Designing a minibinder against a Gcp-like domain-containing protein from Metamycoplasma

Target sequence: MKLFLETSLEDLYLALIDKNNKIVKSIHIPSLVKKTDALFCEINNLFDNTNYSIHNIKAIYVTLGPGSFSGARIGLLFARTIAQVTNVKMFVTYTYELFKKQLQLSKKWENLVLIKANKHSQYKIDFHQDEITTTLIENNNNYHAFDYKQFEAKTVLYLATFKEVKNPMEIELAYLHNPQIGGLK

Starting binder sequence: MDEEEYLEMLFKAAMYVLYFLENGITDPEEIIELLKKDEEIREFFEKYDEFEEDIKIIYFAVKLFVLN

Predicted complex (target, then binder):
Amino acid sequence: MKLFLETSLEDLYLALIDKNNKIVKSIHIPSLVKKTDALFCEINNLFDNTNYSIHNIKAIYVTLGPGSFSGARIGLLFARTIAQVTNVKMFVTYTYELFKKQLQLSKKWENLVLIKANKHSQYKIDFHQDEITTTLIENNNNYHAFDYKQFEAKTVLYLATFKEVKNPMEIELAYLHNPQIGGLK
Amino acid sequence: MDEEEYLEMLFKAAMYVLYFLENGITDPEEIIELLKKDEEIREFFEKYDEFEEDIKIIYFAVKLFVLN
């Protein structure tokens, strides 16, 4: 079994994925700001009415951002901790890789994706000529939303964008200590 | 911020949490007090506002996957 967490955008999305890359169960909470308590509550609900338990999980898939700094941090620390103390494998990708795959699968290719960071800022992601550039710009309330239903329809193609983290200590945590969140007491 | 040092401290804290849970100490407030007995860990609780929430995330993850 695979546990999939997308907490780096505006929403909370959790999924159980079987060995054939099919969605067994998913939970999607749109527009969720405080994700920690919801994650703790909903991860247990993910197994309800299934033949699976937490002990069936062999891999965790988590997004790194860019997007919600606090959201990316929660997912990353959760997955990193599990990979540290168990034999569960950890897989990661960037949010823009998921959007890129979604654009490739759609009939409406664009070279530009806008990803909300917070109420003041959004990321401008440019896909020109196989290069990806990221800039931070003012939030104009015109940014892309990820289509989780398309993810569920084409799951294996999205999972192919993820890379295994062989050493959890090597994960960059820049998003955990972004100056905009605060600092030292 | 030294990210490597912060990551090393989170790694250390996770190993303590695992140890405490495996030895029957399951109350998160008790675990936090025990963690603070390590001088280096206590300094991180005092220095970084985020550290306590990070420990709660670690506690939940370890408890969920190790004790269940």
């Amino acid at each position: 079994m695979k546990l999939f967490l997308e907490t780096s955008l505006e929403d909370l999305y959790l999924a159980l994925i079987d060995k054939n890359n099919k969605i067994v169960k998913s939970i999607h909470i749109p527009s969720l700001v405080k994700k920690t308590d919801a994650l703790f509550c909903e991860i247990n609900n993910l197994f309800d009415n299934t033949n699976y338990s937490i002990h069936n999980i062999k891999a965790i898939y988590v997004t790194l951002g860019p997007g919600s700094f606090s959201g990316a941090r929660i997912g990353l620390l959760f997955a990193r901790t599990i990979a540290q103390v168990t034999n569960v494998k950890m897989f990661v990708t960037y949010t823009y890789e998921l959007f890129k795959k979604q654009l490739q699968l759609s009939k409406k290719w664009e070279n530009l994706v806008l990803i909300k960071a917070n109420k003041h800022s959004q990321y401008k992601i440019d896909f020109h000529q196989d290069e990806i550039t990221t800039t931070l710009i003012e939030n104009n309330n015109n940014y892309h939303a990820f289509d989780y239903k398309q993810f569920e329809a084409k799951t294996v193609l999205y999972l192919a964008t993820f890379k295994e983290v062989k050493n959890p200590m090597e994960i960059e945590l820049a998003y955990l200590h972004n100056p905009q969140i605060g600092g030292l007491k | 911020m030294d990210e490597e040092e912060y990551l090393e401290m989170l790694f250390k804290a996770a190993m303590y949490v695992l140890y405490f849970l495996e030895n029957g100490i399951t109350d998160p407030e008790e675990i936090i007090e025990l963690l603070k007995k390590d001088e280096e860990i206590r300094e991180f609780f005092e220095k970084y506002d985020e550290f306590e929430e990070d420990i709660k995330i670690i506690y939940f993850a370890v408890k969920l996957f190790v004790l269940n």

The site is mostly helical, with a hydrophobic patch around target Phe78 and Ile82 bordered by target Arg73, Arg80 and Gln84. The binder lays helix 4 across the patch, with helix 1 alongside. All structures and binding effects described here are predicted rather than measured. Each step mutates the working design, meaning the best binder so far, and is compared with it. Residues belong to the binder unless marked as the target's.

Q: Does mutating Glu3 to Leu and Leu10 to Tyr weaken binding?

A: Yes, it is predicted to. In helix 1, Leu10 only grazes the target, whereas Tyr10 rests against target Leu77, Arg80 and Met169 and hydrogen-bonds to target Thr81. However, positions 3 and 7 leave target Leu173, and Phe11 loses its backbone hydrogen bond to target Gln84. These losses may outweigh the gains.

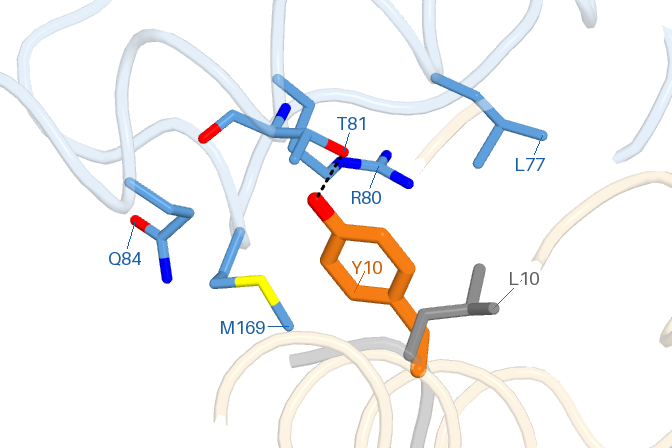
Leu10 to Tyr, with the old side chain gray, the new one orange, and target residues including Leu77, Arg80 and Thr81 blue. Each close-up shows one of several predicted models, with close polar atoms joined by dashes; the description keeps to bonds found in a majority of the models.

Q: If we mutate Phe65 to Arg, do we lose affinity?

A: Yes, predicted affinity falls. Near the end of helix 4, Phe65 nestles among target Ile54, Ile57, Ile60, Phe78, Ile82 and Val88. Arginine lies against target Val85 and Thr86 instead, probably because its charge is poorly suited to that oily pocket.

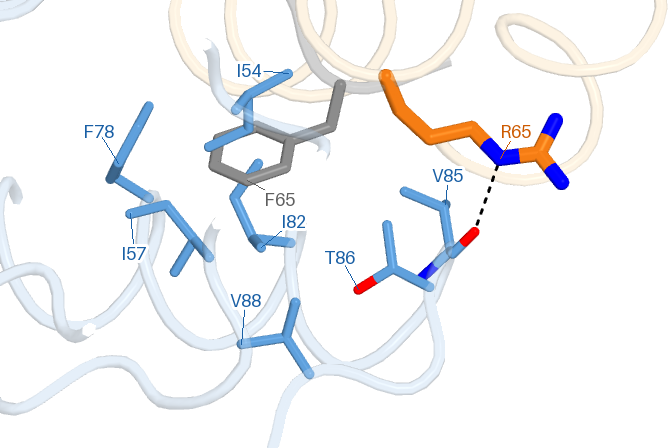
Phe65 to Arg, with target Ile54, Phe78, Ile82, Val85 and Thr86.

Q: Were the binder to carry Phe11 to Ser, how would it fare?

A: Likely better, and this becomes the working design. Serine keeps the backbone hydrogen bond to target Gln84 and the contact with target Met169, while adding hydrogen bonds to target Arg80 and Gln84. A small hydroxyl group seems to suit these polar neighbours of helix 1 better than a bulky ring.

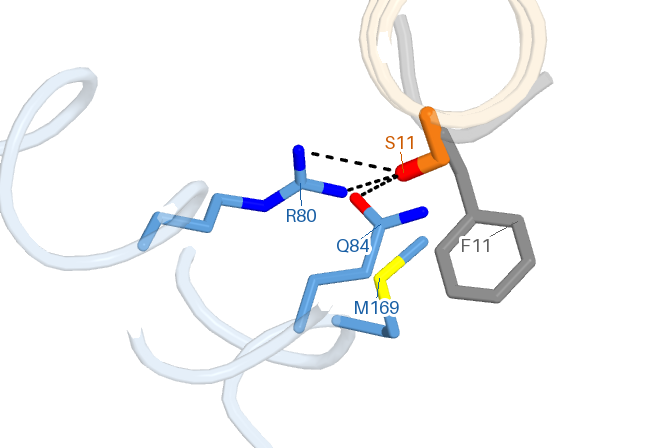
Phe11 to Ser, with target Arg80, Gln84 and Met169.

Q: In brief, what does Ala61 to Asn do to binding?

A: A large predicted decline. Ala61, in helix 4, sits against target Phe78, Thr81 and Ile82. The mutant cannot be placed reliably on the target, suggesting that this spot tolerates extra bulk or polarity poorly.

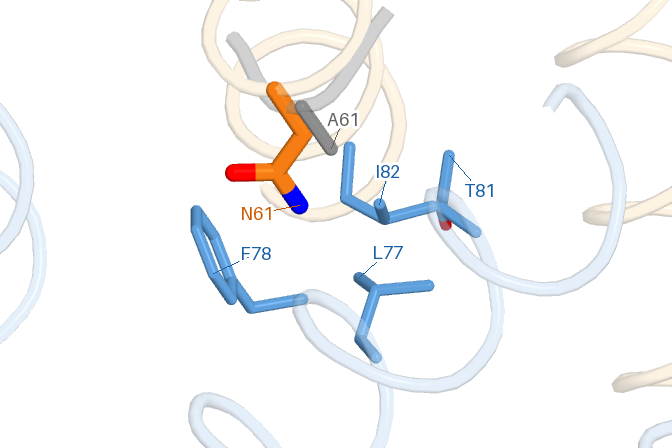
Ala61 to Asn, with target Leu77, Phe78, Thr81 and Ile82.

Q: Does mutating Asp54 to Met and Ile57 to Phe weaken binding?

A: Yes, modelled binding weakens. Phe57 keeps isoleucine's contacts with target Ile74, Leu77 and Phe78 and also reaches target Thr36, Leu39 and Phe40. Met54 meets target Ile74 but gives up aspartate's salt bridge to target Arg73, which pairs with Glu3 instead. The wider packing may not repay that rearrangement.

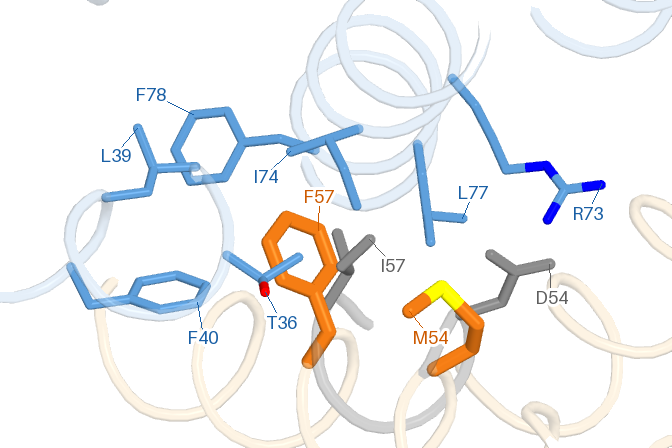
Ile57 to Phe and Asp54 to Met, with target Phe40, Arg73, Ile74 and Phe78.

Q: If we mutate Ala61 to Glu, do we lose affinity?

A: Yes, expected affinity falls sharply, and no dependable bound structure emerges. Glutamate would bring charge against target Phe78 and Ile82. Since neutral asparagine also fares badly, size or polarity is a likelier shared cause than charge alone.

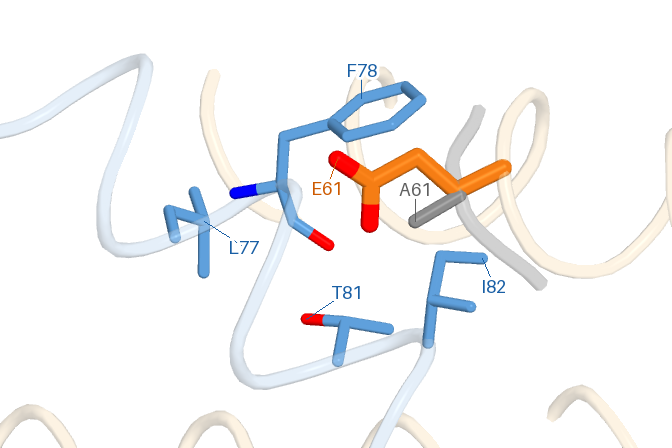
Ala61 to Glu, with target Leu77, Phe78, Thr81 and Ile82.

Q: How would a binder carrying Glu50 to Asp, Ile58 to His and Phe60 to Met fare?

A: Likely far worse than the working design. Along helix 4, Asp50 gains a salt bridge to target Arg73, and His58 adds a hydrogen bond to target Thr81. Met60 retains target Phe40 but loses the ring's contacts with target Ile43 and Phe78. Thinner hydrophobic packing is a plausible cause, though no mutation is isolated.

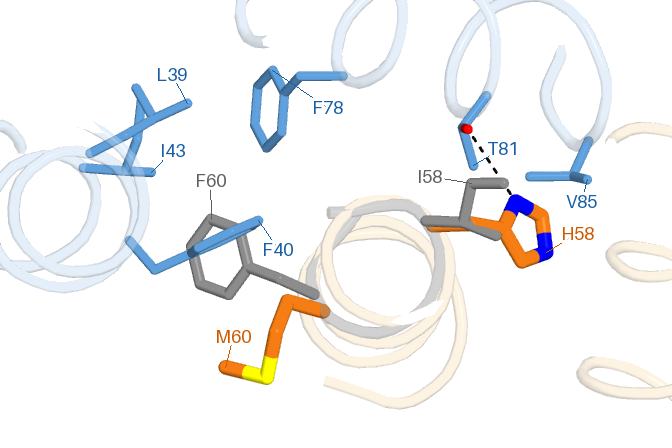
Phe60 to Met and Ile58 to His, with target Phe40, Ile43, Phe78 and Thr81.

Q: In brief, what follows from Ala14 to Ser with Ile57 to Arg?

A: A steep decline in predicted binding. No trustworthy complex is available to inspect. Ala14 only skims target Thr81 and Gln84, while Ile57 lies on the hydrophobic patch, so a charge at 57 is the stronger suspect.

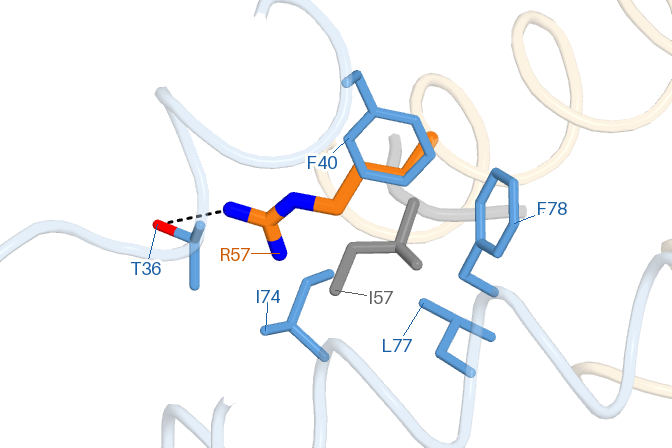
Ile57 to Arg, with target Phe40, Ile74, Leu77 and Phe78.

Q: Do Ile57 to Lys, Phe60 to Trp and Phe65 to Trp together weaken binding?

A: Yes, greatly, according to the prediction, which leaves the binder's placement uncertain. All three original residues lie on the hydrophobic patch. Lysine's charge, the larger rings, or both could disrupt that fit.

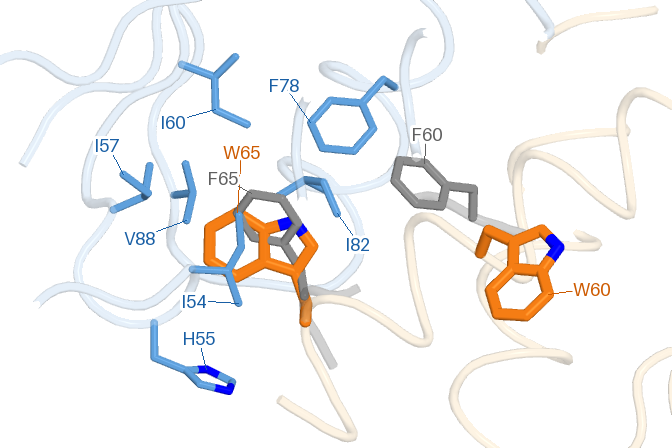
Phe65 to Trp and Phe60 to Trp, with target Ile54, Phe78, Ile82 and Val88.

Q: If we mutate Leu7 to Val, Ile57 to Asp and Phe65 to Leu, do we lose affinity?

A: Yes, computed affinity drops. Val7 exchanges target Glu172 and Leu173 for target Met169, and Asp57 loses target Leu77 and Phe78. Leu65 keeps target Ile54 and Ile82 but misses much of the remaining pocket. Poorer coverage of the hydrophobic patch may explain the combined result.

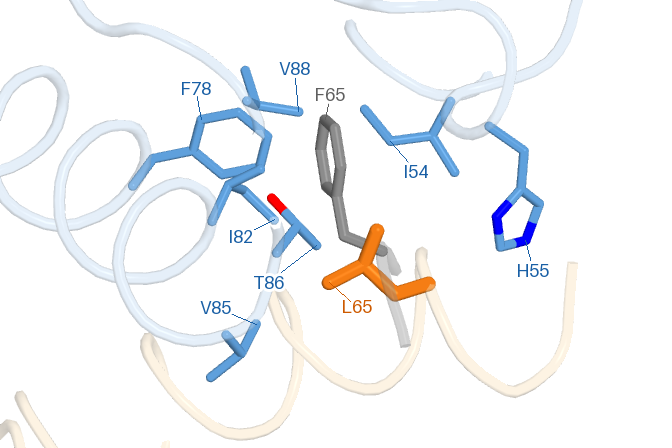
Phe65 to Leu, with target Ile54, His55, Phe78, Ile82 and Thr86.

Q: Were the binder to carry Leu7 to Asp, Leu18 to Lys and Leu67 to Gly, how would it fare?

A: Likely better, and all three join the working design. Where leucine rested against target Arg80, Asp7 forms a salt bridge, and it also hydrogen-bonds to the backbone of target Leu173, despite the nearby negative charge of target Glu172. Leu18 had no lasting contact, but Lys18 hydrogen-bonds to the backbone of target Val85. Position 67 has no stable partner either way. The new polar bonds plausibly help, but the gain belongs to the group.

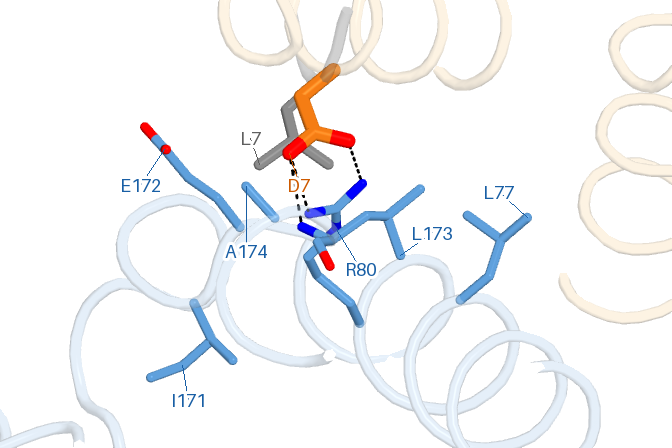
Leu7 to Asp, with target Arg80, Glu172 and Leu173.

Q: In brief, what effect does Met15 to Asp have on binding?

A: Essentially none is predicted, so Met15 stays. This helix 1 position trades packing against target Gln84 for a hydrogen bond to it, apparently an even exchange.

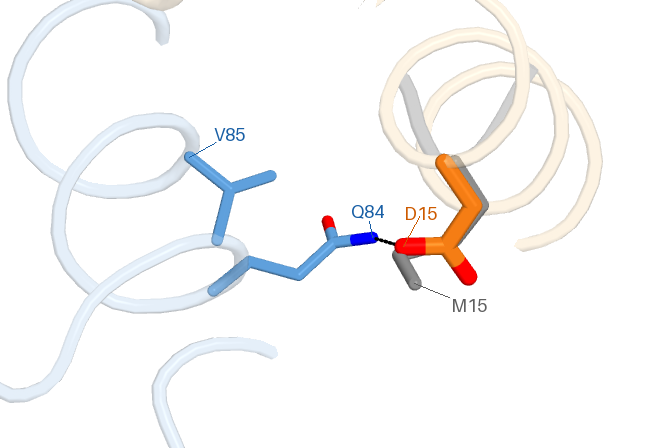
Met15 to Asp, with target Gln84 and Val85.

Q: Do Asp7 to Met, Phe60 to Met and Phe65 to Arg together weaken binding?

A: Yes, they are expected to. Met7 forfeits the salt bridge to target Arg80, and Met60 again loses target Ile43 and Phe78. Arg65 hydrogen-bonds to the backbone of target Ile54 but leaves target Ile57 and Val88. Arg65 was unfavorable alone, so it probably contributes here.

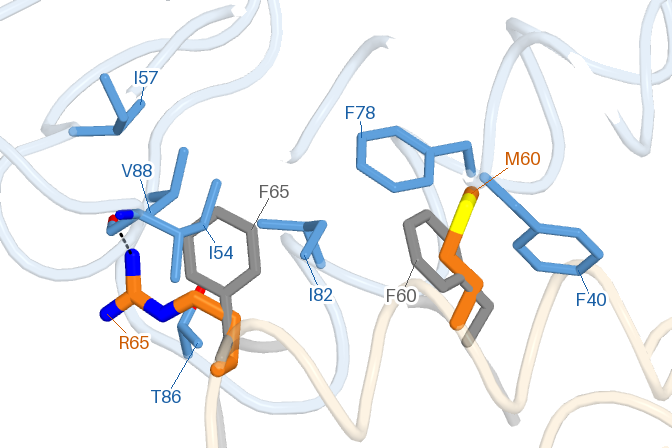
Phe65 to Arg and Phe60 to Met, with target Phe40, Ile54, Phe78 and Ile82.

Q: If we mutate Leu21 to Ile and Glu50 to Gln, do we lose affinity?

A: No, we are predicted to gain it, and both are carried forward. Position 21, in helix 1, makes no persistent target contact, and position 50 only brushes target Arg73 before and after. The contacts do not explain this gain.

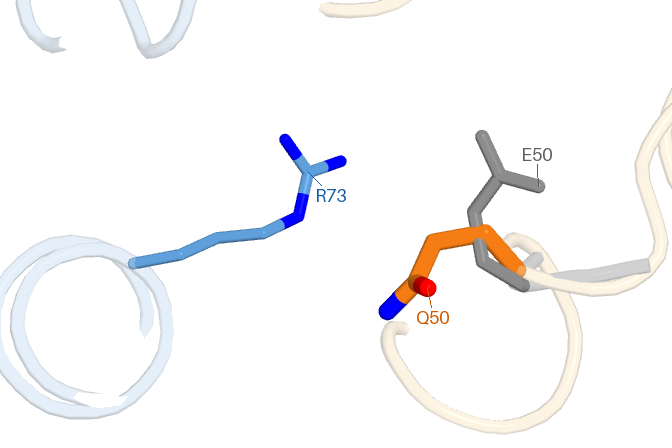
Glu50 to Gln, with target Arg73.

Q: How would a binder carrying Tyr6 to Trp and Ala14 to Met fare?

A: Likely far worse than the working design. Position 6 remains in marginal contact with target Arg73, while Met14 presses against target Thr81 and Gln84, which alanine scarcely reached. Extra bulk on helix 1 may crowd the interface, but the contacts give no clear explanation.

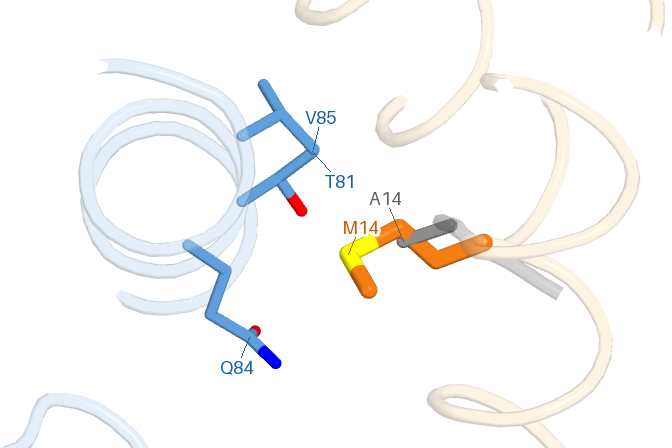
Ala14 to Met, with target Thr81, Gln84 and Val85.

Q: In brief, what follows from Ser11 to Val, Ile58 to Tyr and Val62 to Leu?

A: A large decline in modelled binding. Val11 loses serine's hydrogen bonds to target Gln84. Tyr58 adds one to target Arg80 and Leu62 still meets target Val85, but Lys18 loses its bond to that residue's backbone. The lost hydroxyl at 11 and the bulkier helix 4 may both unsettle helix 1.

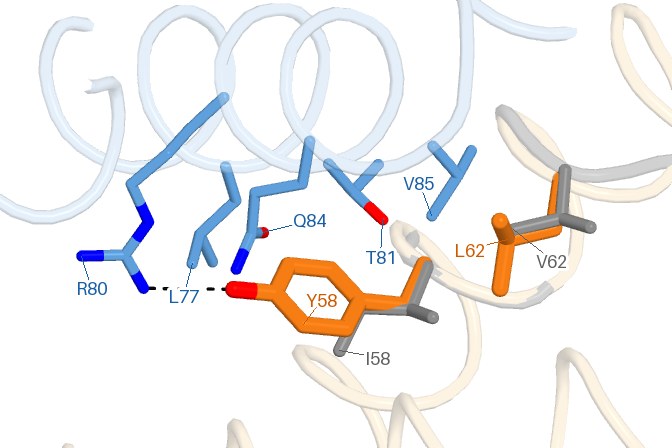
Ile58 to Tyr and Val62 to Leu, with target Leu77, Arg80, Thr81 and Val85.

The best design overall, predicted to bind far better than the start, carries Phe11 to Ser, Leu7 to Asp, Leu18 to Lys, Leu67 to Gly, Leu21 to Ile and Glu50 to Gln.

Final sequence: MDEEEYDEMLSKAAMYVKYFIENGITDPEEIIELLKKDEEIREFFEKYDQFEEDIKIIYFAVKLFVGN

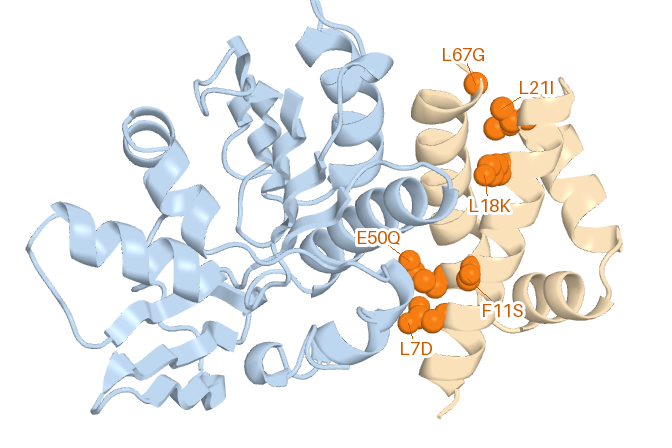
The final complex, with the target pale blue, the binder pale orange, and side chains that differ from the start as orange spheres.

The predictions favor a closely fitted hydrophobic face on helix 4: aliphatic Ile57, Ile58 and Leu64, phenylalanine at 60 and 65, and a small alanine at 61, with Asp54 pairing with target Arg73 at the edge. The evidence is clearest for positions 61 and 65, which were mutated alone.

On helix 1 they favor polar side chains matched to the target's rim, most clearly Ser11 beside target Gln84. Asp7 near target Arg80 and Lys18 near the backbone of target Val85 are supported as part of a group. The predictions disfavor charge on the hydrophobic patch, larger polar residues at 61, and the tested combinations that enlarge positions 14 or 58. Added contacts alone do not assure a predicted gain, especially when they come at the cost of existing ones.